The target, a CsbD-like domain-containing protein from Pirellulaceae: MNWKQVKRQWPAVQNGIKRTWGKIDEMDLKMIHGERESFIRILAQRYHYTEAVAETKVDQFVACLQPDNESHQLPSWVSQRLQRCWDHVHFTSRR

The starting binder, a nanobody: DVQLQASGGGSVQAGGSLRLSCVASQNLSSLYIIGWYRQVPGSQRERVALINRDNSGVAGSVEGRFTISRDNAKNSIYLQMNNLKPEDSAVYYCRAFNSGDYWGQGTQVTVSS

Folding the sequences together gives this model.
Amino acid sequence: MNWKQVKRQWPAVQNGIKRTWGKIDEMDLKMIHGERESFIRILAQRYHYTEAVAETKVDQFVACLQPDNESHQLPSWVSQRLQRCWDHVHFTSRR
Amino acid sequence: DVQLQASGGGSVQAGGSLRLSCVASQNLSSLYIIGWYRQVPGSQRERVALINRDNSGVAGSVEGRFTISRDNAKNSIYLQMNNLKPEDSAVYYCRAFNSGDYWGQGTQVTVSS
């Protein structure tokens, strides 16, 4: 996804964030509100990442998201692609 | 270094209102995440409300009752607490986060029924 798509599909993106980062709560999601810089800074605060590391993780996560035309549900084949991409993000981020 | 000074605590009856203030020693624009936390003796500090340049959020337990706001000209963050309940009784702390993590002194809020 690009950041315009993230804002447009923010409810679905929030579910992906919560599945990826368990420390991110509803207050954090309101603070982010689909904004890249806010996501980077919130993630850095909650996980004690440097801003450079947080930026990499945010951009990798968003790159893994697949745009959905009008659906609030992902097709099953999209879930498999997201799983492989998220496995890569988790491998690089779980140190 | 960021210095934070919290004030505005006190004793009120249930249903009452209080407004907490936190004055920062730096321009708020240099502070990315600012907020209010509270602590009851024997428990960890919990997040109550956060604010950045564009957005704010409050904990679900205080949604609709508490509002966080900022005044850049006064380098101040406020917590407006309405319809206070006895479970809101705690020491309230303001916190700022940028490249460092800074805490203000606590201000006691006591709500009696």
């Amino acid at each position: 996804m690009n950041w315009k798509q993230v804002k447009r599909q923010w409810p679905a993106v929030q579910n992906g964030i919560k599945r990826t980062w368990g420390k991110i709560d509803e207050m954090d999601l309101k603070m982010i509100h689909g904004e890249r810089e806010s996501f980077i800074r919130i993630l850095a605060q909650r996980y004690h990442y440097t801003e450079a590391v947080a930026e990499t993780k945010v951009d990798q996560f968003v790159a893994c998201l697949q745009p959905d035309n009008e659906s609030h549900q992902l097709p099953s084949w999209v879930s498999q692609r997201l799983q492989r991409c998220w496995d890569h993000v988790h491998f690089t981020s779980r140190r | 270094d960021v210095q934070l000074q919290a004030s505005g605590g006190g004793s009120v009856q249930a249903g009452g209102s209080l407004r907490l203030s936190c004055v920062a020693s730096q321009n708020l624009s240099s502070l990315y995440i600012i907020g209010w936390y509270r602590q009851v003796p024997g428990s960890q500090r919990e997040r109550v409300a956060l604010i950045n340049r564009d957005n704010s959020g409050v904990a679900g337990s205080v949604e609709g009752r508490f509002t966080i706001s900022r005044d850049n000209a006064k380098n101040s963050i406020y917590l407006q607490m309405n319809n206070l309940k006895p479970e809101d009784s705690a020491v309230y702390y303001c916190r700022a986060f940028n490249s460092g993590d800074y805490w203000g002194q606590g201000t006691q809020v006591t709500v009696s029924s």

The site is mostly helical, with target Met27, Met31 and Ile42 providing a hydrophobic patch among polar and charged neighbours. The binder's CDR2 lies over the methionines, CDR1 meets target Ser38, Arg41, Ile42 and Gln45, and CDR3 also reaches Gln45. From the framework, binder Arg47 forms salt bridges with target Asp25 and Asp28, and binder Glu63 with target Lys30.

All structures and binding outcomes here are computed predictions, not experimental measurements. Numbering is sequential along each chain, not an antibody scheme. Every change is in the binder, and each candidate is compared with its parent, the best design so far.

## Candidate 1

The change p.Tyr32Glu replaces a CDR1 tyrosine that hydrogen-bonds to target Ser38 and rests against Ser38 and Arg41. Predicted binding is far weaker, and the change is dropped. No reliable pose emerges. Glutamate could in principle pair with Arg41, but apparently cannot replace the ring's packing and hydrogen bonding.

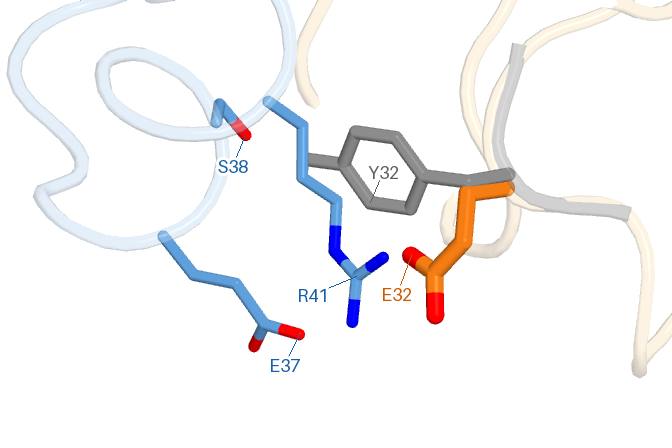
Here p.Tyr32Glu is overlaid on the parent's pose, with the old side chain gray, the new one orange, and target Glu37, Ser38 and Arg41 blue. In every panel, a dashed line is a polar contact in that particular model; only those that persist from model to model count as bonds in the text.

## Candidate 2

In CDR2, p.Ile51Gly + p.Asn55His + p.Ser56Ala + p.Gly57Leu alters an asparagine lying against target Met31 and His33, plus neighbours that only graze the surface around Met31. The predicted effect is strongly negative, so the parent stays. The binder cannot be placed with confidence. A reshaped loop may be responsible, but no single change can be blamed.

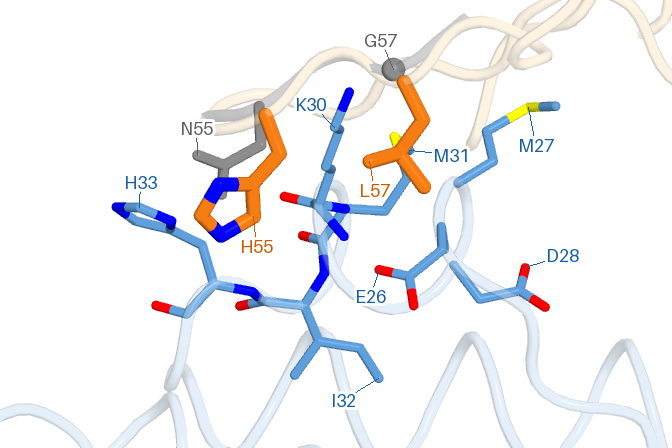
The changes p.Asn55His + p.Gly57Leu are overlaid on the parent's pose near target Met27, Lys30, Met31 and His33.

## Candidate 3

Next is p.Ile33Leu + p.Asn52His. Binder Ile33 contacts target Arg41, Ile42 and Gln45, while binder Asn52 touches only target Met31. Predicted binding is stronger, and this becomes the parent.

Leu33 keeps the isoleucine's partners and adds target Met31. His52 spans target Met31, Glu37, Ser38 and Arg41, hydrogen-bonding to Ser38. Binder Tyr32 loses its packing and a hydrogen bond to that serine, while the backbone of binder Leu31 gains one to target Arg41. Together the changes probably cover the centre of the site better.

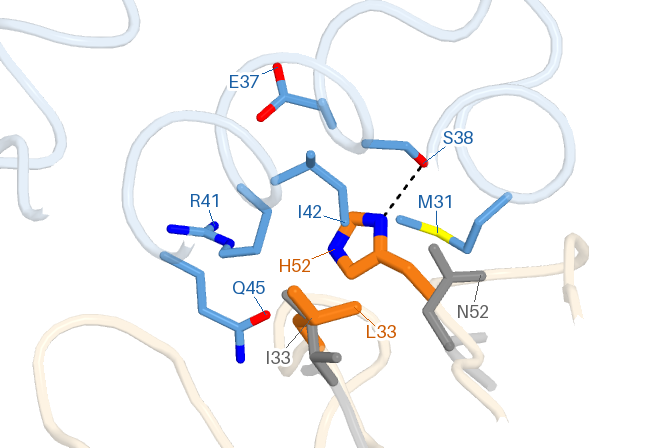
The pair p.Ile33Leu + p.Asn52His appears with target Met31, Ser38, Arg41 and Ile42.

## Candidate 4

This candidate carries p.Leu31Phe + p.His52Tyr + p.Gly57Leu + p.Arg95Met. Binder Leu31 and His52 make the contacts just described, Gly57 skims target Met27, Lys30 and Met31, and CDR3's Arg95 leans on target Gln45. The set is discarded, with much weaker predicted binding and no dependable pose. Extra bulk at positions 52 and 57 could crowd the surface around target Met31.

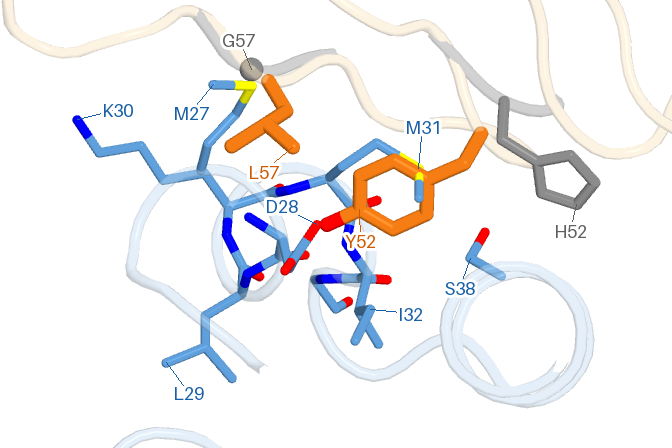
An overlay on the parent's pose shows p.His52Tyr + p.Gly57Leu with target Met27, Lys30, Met31 and Ser38.

## Candidate 5

In p.Arg53Asn + p.Gly57Ser + p.Arg95Ser + p.Phe97Trp, the outgoing CDR2 residues hardly touch the target. In CDR3, Arg95 meets target Gln45, and Phe97 covers target Arg41, Ala44 and Gln45. The predicted effect is negative, and the parent is retained. The new pose is uncertain, so disturbed packing around Gln45 is only a possible explanation.

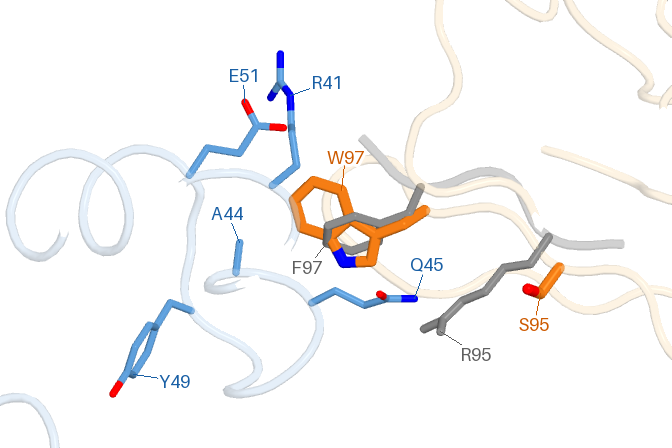
Target Arg41, Ala44 and Gln45 are drawn with p.Arg95Ser + p.Phe97Trp.

## Candidate 6

The combination p.Leu33Asp + p.Asn55Gly + p.Arg95Val + p.Asn98His involves every CDR. Binder Leu33 sits among target Met31, Arg41, Ile42 and Gln45. Of the others, Asn55 touches target Met31 and His33, Arg95 touches target Gln45, and Asn98 hydrogen-bonds to target Arg41. Predicted binding falls sharply, leaving the parent in place. There is no trustworthy pose, though a carboxylate beside the hydrophobic patch is a plausible cost.

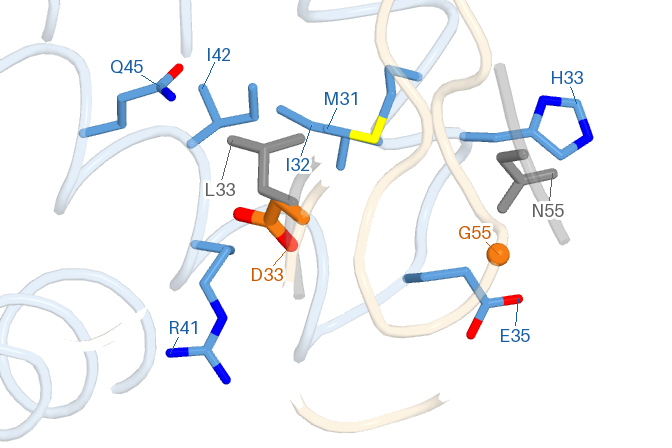
Laid onto the parent's pose, p.Leu33Asp + p.Asn55Gly appears with target Met31, His33, Arg41 and Ile42.

## Candidate 7

On its own, p.Ser56Ala removes the hydroxyl from a CDR2 residue that brushes target Lys30 and Met31. The predicted effect is positive, and Ala56 is carried forward. It touches the same residues just as lightly, so the contacts do not explain the gain. The same change was part of candidate 2, a reminder that a group's outcome need not apply to each member.

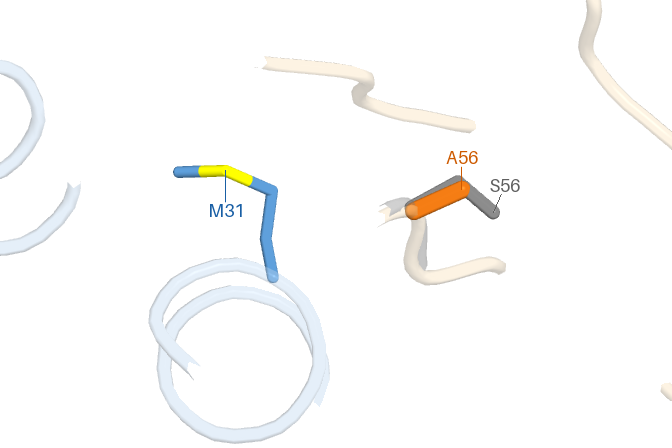
The change p.Ser56Ala is shown beside target Met31.

## Candidate 8

With p.Phe97Trp, a larger ring replaces the one now resting on target Ala44 and Gln45. Predicted binding is weaker, so phenylalanine stays. Tryptophan keeps only Gln45. Binder Leu31 and Leu33 lose their contacts with target Arg41, which binder Tyr32 now touches, and binder Arg47 stops packing against target Arg46. The indole seems to shift the wider interface.

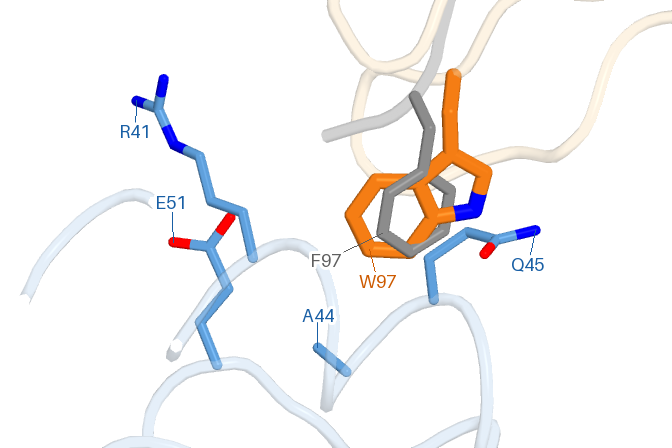
Target Arg41, Ala44, Gln45 and Glu51 accompany p.Phe97Trp.

## Candidate 9

The change p.Gly57Asp adds an acidic side chain where glycine passes close to target Met27, Lys30 and Met31. The predicted effect is large and negative, and the parent stands. No convincing pose is found. Although Lys30 offers an opposite charge, aspartate may be too large or too costly to desolvate beside the methionines.

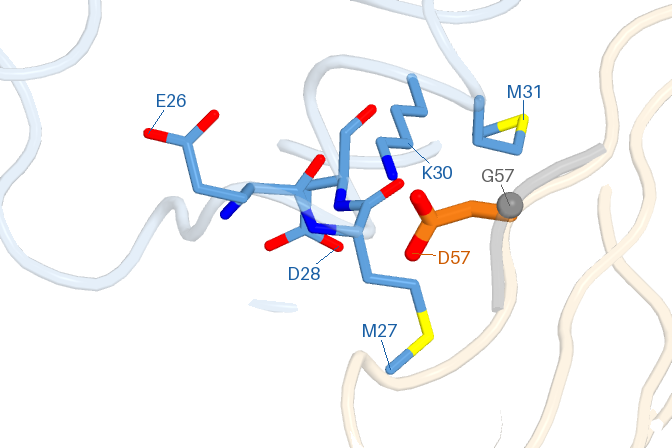
On the parent's pose, p.Gly57Asp is shown with target Met27, Asp28, Lys30 and Met31.

## Candidate 10

Here the changes are p.Leu33Phe + p.Ile51Asp + p.Asn55Gly + p.Phe97Tyr. Binder Leu33 occupies the patch around target Ile42, Ile51 grazes target Met31, Asn55 meets target Met31 and His33, and Phe97 meets target Ala44 and Gln45. Far weaker predicted binding rules the set out. Without a reliable pose, crowding at 33 and a destabilizing charge at 51 remain guesses.

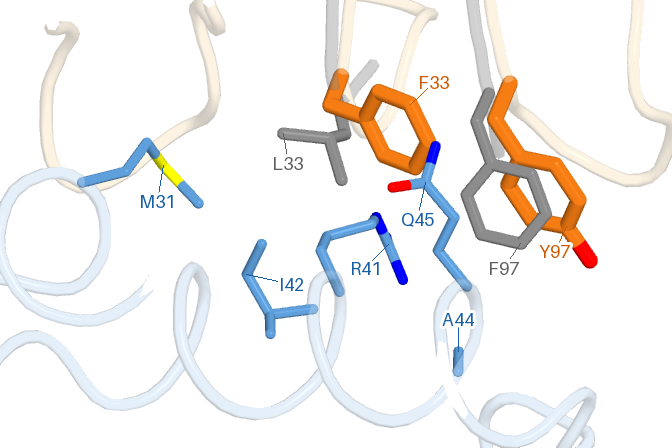
The changes p.Leu33Phe + p.Phe97Tyr are superimposed on the parent's pose with target Met31, Ile42, Ala44 and Gln45.

## Candidate 11

Now comes p.His52Phe + p.Arg53Lys + p.Gly57Ala + p.Asn98Arg. Binder His52 packs centrally and hydrogen-bonds to target Ser38, and binder Asn98 hydrogen-bonds to target Arg41. Arg53 only brushes target Glu37, as Gly57 does target Met27, Lys30 and Met31. Predicted binding strengthens, and all these changes pass into the new parent.

Phe52 lies against target Glu37, Ser38 and Arg41, Lys53 forms a salt bridge with Glu37, and Ala57 settles on target Lys30 and Met31. Binder Asn55 trades its packing for a hydrogen bond to the Met31 backbone. These gains presumably outweigh the lost hydrogen bonds and the like charges of binder Arg98 and target Arg41, though no contribution is isolated.

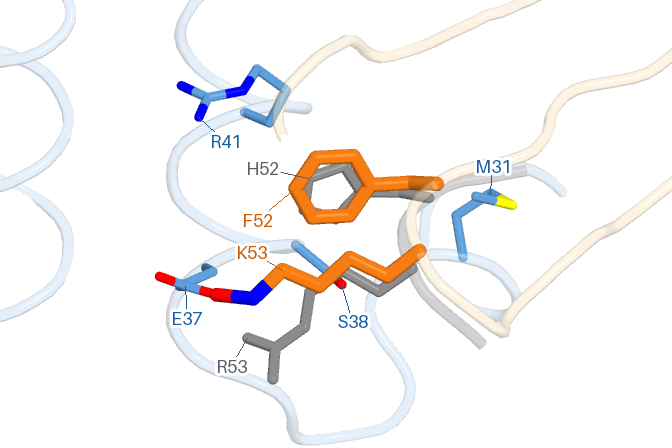
The pair p.His52Phe + p.Arg53Lys is drawn with target Met31, Glu37, Ser38 and Arg41.

## Candidate 12

The set p.Leu33Ala + p.Ile34Leu + p.Lys53Arg + p.Phe97Trp replaces the leucine and phenylalanine lying along the target helix from Arg41 to Gln45, and the lysine paired with target Glu37. Binder Ile34 has no consistent target contact. The predicted effect is strongly negative, and nothing is kept.

Ala33 scarcely reaches target Arg41, Trp97 touches only target Gln45, and Leu34 stays out of contact. Arg53 meets target Glu37 without a salt bridge, and binder Phe52 loses that glutamate. Thinner packing and the lost charge pair probably both count.

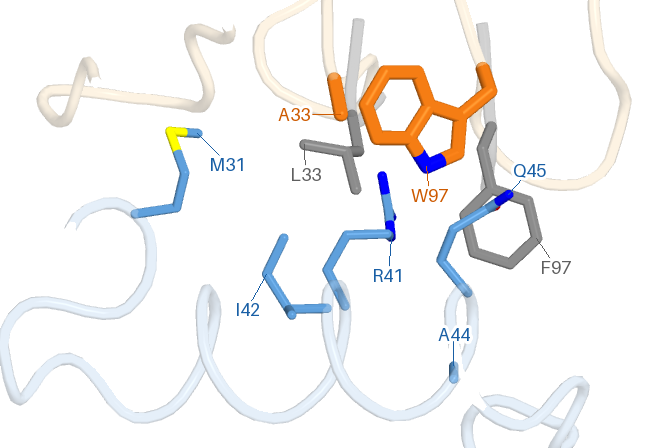
Target Arg41, Ile42, Ala44 and Gln45 are shown with p.Leu33Ala + p.Phe97Trp.

## Candidate 13

The single change p.Leu33Gln puts a polar side chain of similar size where leucine contacts target Arg41, Ile42 and Gln45. Predicted binding is much weaker, so leucine remains. Glutamine hydrogen-bonds to Gln45 but gives up the packing, and binder Phe97 loses target Arg41. New packing by binder Leu31 and Asn55 does not compensate, suggesting that hydrophobic fit at 33 is worth more than a hydrogen bond.

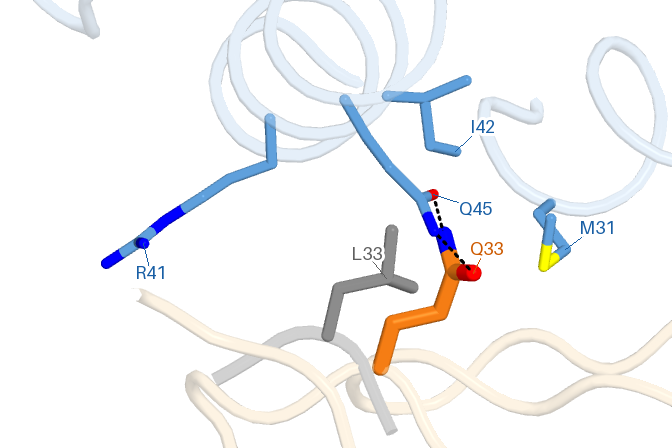
The change p.Leu33Gln appears with target Met31, Arg41, Ile42 and Gln45.

## Candidate 14

In p.Leu50Met, the outgoing CDR2 leucine rests on target Met27 and Met31. Predicted binding is essentially unchanged, and the parent is kept. Methionine contacts the same residues, so either hydrophobic side chain appears to serve.

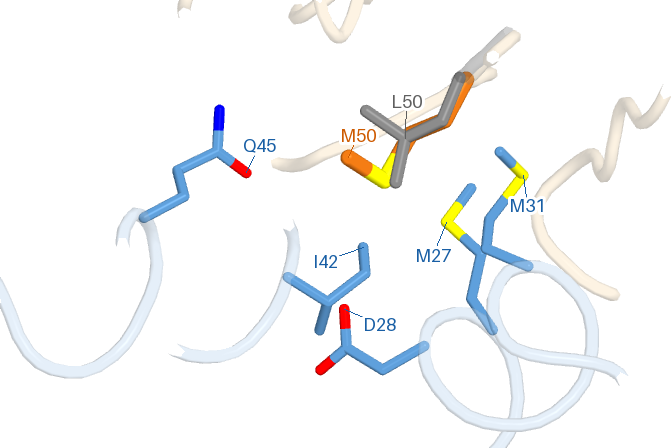
Target Met27, Met31 and Ile42 are drawn around p.Leu50Met.

## Candidate 15

This candidate combines p.Leu31Ile + p.Asn55His + p.Ala57Leu + p.Phe97Ile. Binder Leu31 bonds through its backbone to target Arg41, and Phe97 covers target Arg41, Ala44 and Gln45. Binder Asn55 hydrogen-bonds to the backbone of target Lys30 and Met31, where Ala57 also packs. The predicted effect is heavily negative, and the parent stays. The pose is unresolved, as in every candidate with Leu57, which hints at limited room there without proving it.

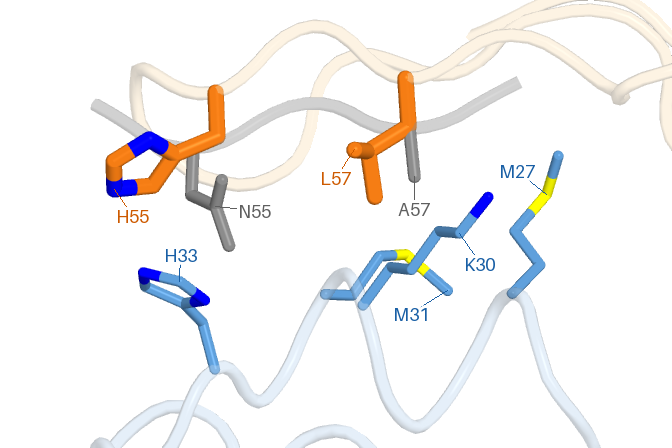
The changes p.Asn55His + p.Ala57Leu appear with target Met27, Lys30, Met31 and His33.

## Candidate 16

Within CDR3, p.Arg95His + p.Phe97Ile replaces residues that both press on target Gln45, the phenylalanine also reaching target Arg41 and Ala44. Predicted binding is far weaker, and neither is adopted. His95 has no lasting contact and Ile97 holds only Gln45, although binder Asn55 gains packing against target Met31. The smaller side chains probably cover too little of the helix.

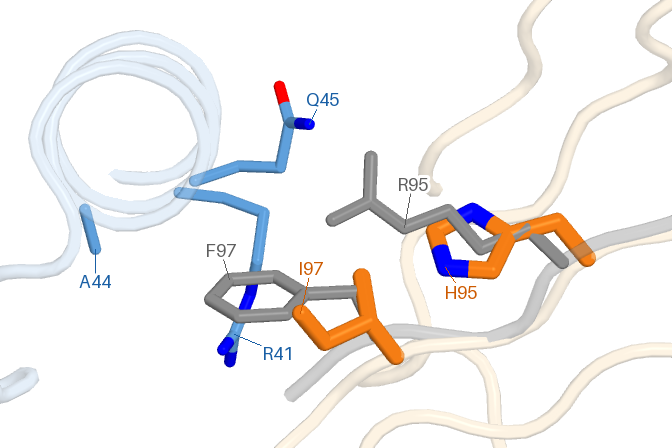
The pair p.Arg95His + p.Phe97Ile is shown with target Arg41, Ala44 and Gln45.

## Candidate 17

With p.Ile51Tyr, an aromatic ring replaces a side chain that just grazes target Met31. The predicted effect is about neutral, and Ile51 is retained. Tyrosine is equally peripheral, which may be why it is tolerated. A salt bridge appears between binder Arg98 and target Glu51 without evident benefit.

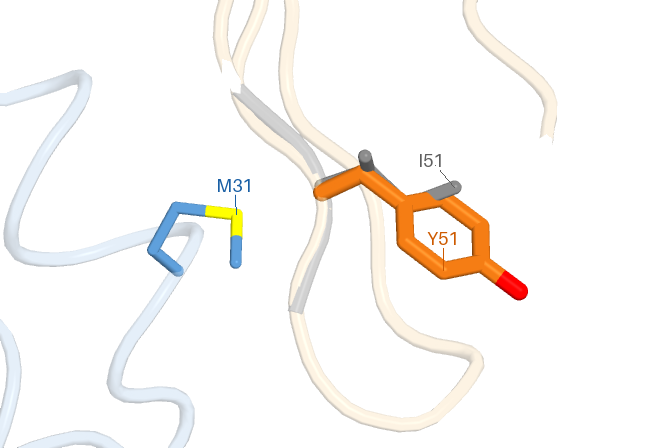
The change p.Ile51Tyr is drawn beside target Met31.

## Candidate 18

In p.Leu31Phe + p.Ile34Met + p.Phe52Met + p.Phe97Trp, all the outgoing residues except Ile34 contact target Arg41. Phe52 also meets target Glu37 and Ser38, and Phe97 target Ala44 and Gln45. Predicted binding weakens, and the parent holds.

Met52 reaches target Met31, Ser38, Arg41 and Ile42, but Phe31 and Met34 make no stable contact, and Trp97 again keeps only target Gln45. Binder Lys53 loses its salt bridge, Leu33 loses target Arg41, and Arg95 loses target Gln45. Given candidate 8, tryptophan probably contributes to the decline.

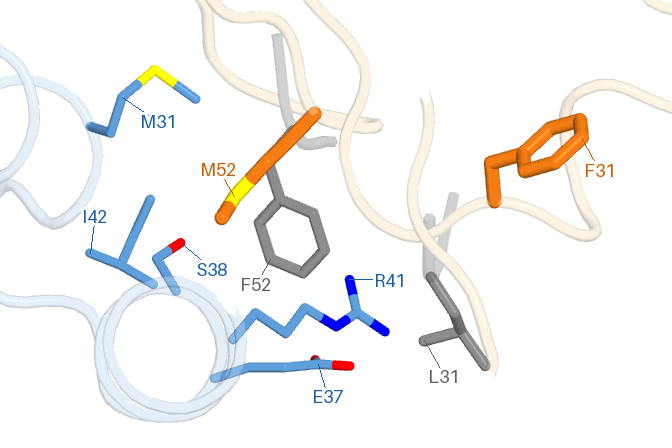
Target Met31, Glu37, Ser38, Arg41 and Ile42 are shown with p.Leu31Phe + p.Phe52Met.

## The resulting design

The best design is candidate 11, with far stronger predicted binding than the start and a confidently modelled interface. It carries p.Ile33Leu + p.Asn52Phe + p.Arg53Lys + p.Ser56Ala + p.Gly57Ala + p.Asn98Arg.

Its sequence: DVQLQASGGGSVQAGGSLRLSCVASQNLSSLYLIGWYRQVPGSQRERVALIFKDNAAVAGSVEGRFTISRDNAKNSIYLQMNNLKPEDSAVYYCRAFRSGDYWGQGTQVTVSS

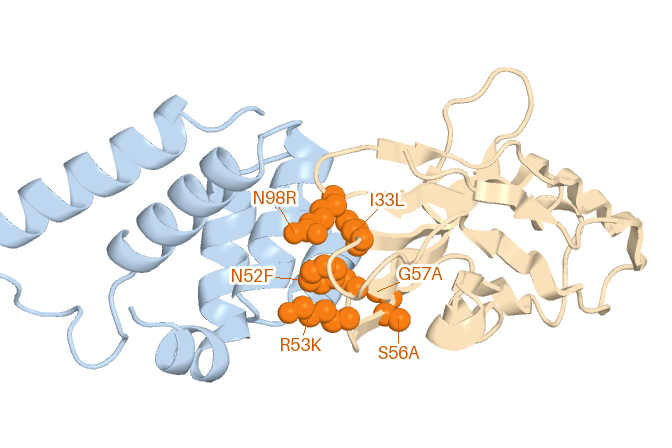
The whole complex shows the target in pale blue and the binder in pale orange, with side chains that differ from the start as orange spheres.

## What this target wants

The predictions favor close hydrophobic packing along the target helix from Glu37 to Gln45: leucine at binder position 33 and phenylalanine at 52 and 97, supported by Arg95. Single changes back Leu33 and Phe97, whereas Phe52 arrives only in a group.

Around target Met27, Lys30 and Met31, they favor leucine or methionine at binder position 50, a backbone-binding asparagine at 55, and alanine at 56 and 57. Of those alanines, only Ala56 is tested alone. Complementary charges complete the modelled interface, with binder Lys53 facing target Glu37, and the unvaried binder Arg47 and Glu63 facing the target's aspartates and Lys30.

The predictions argue most directly against glutamine at 33, aspartate at 57, tryptophan at 97 and, in the starting design, glutamate at 32. Grouped changes also suggest avoiding bulk at 57 and smaller side chains at 33, 95 and 97.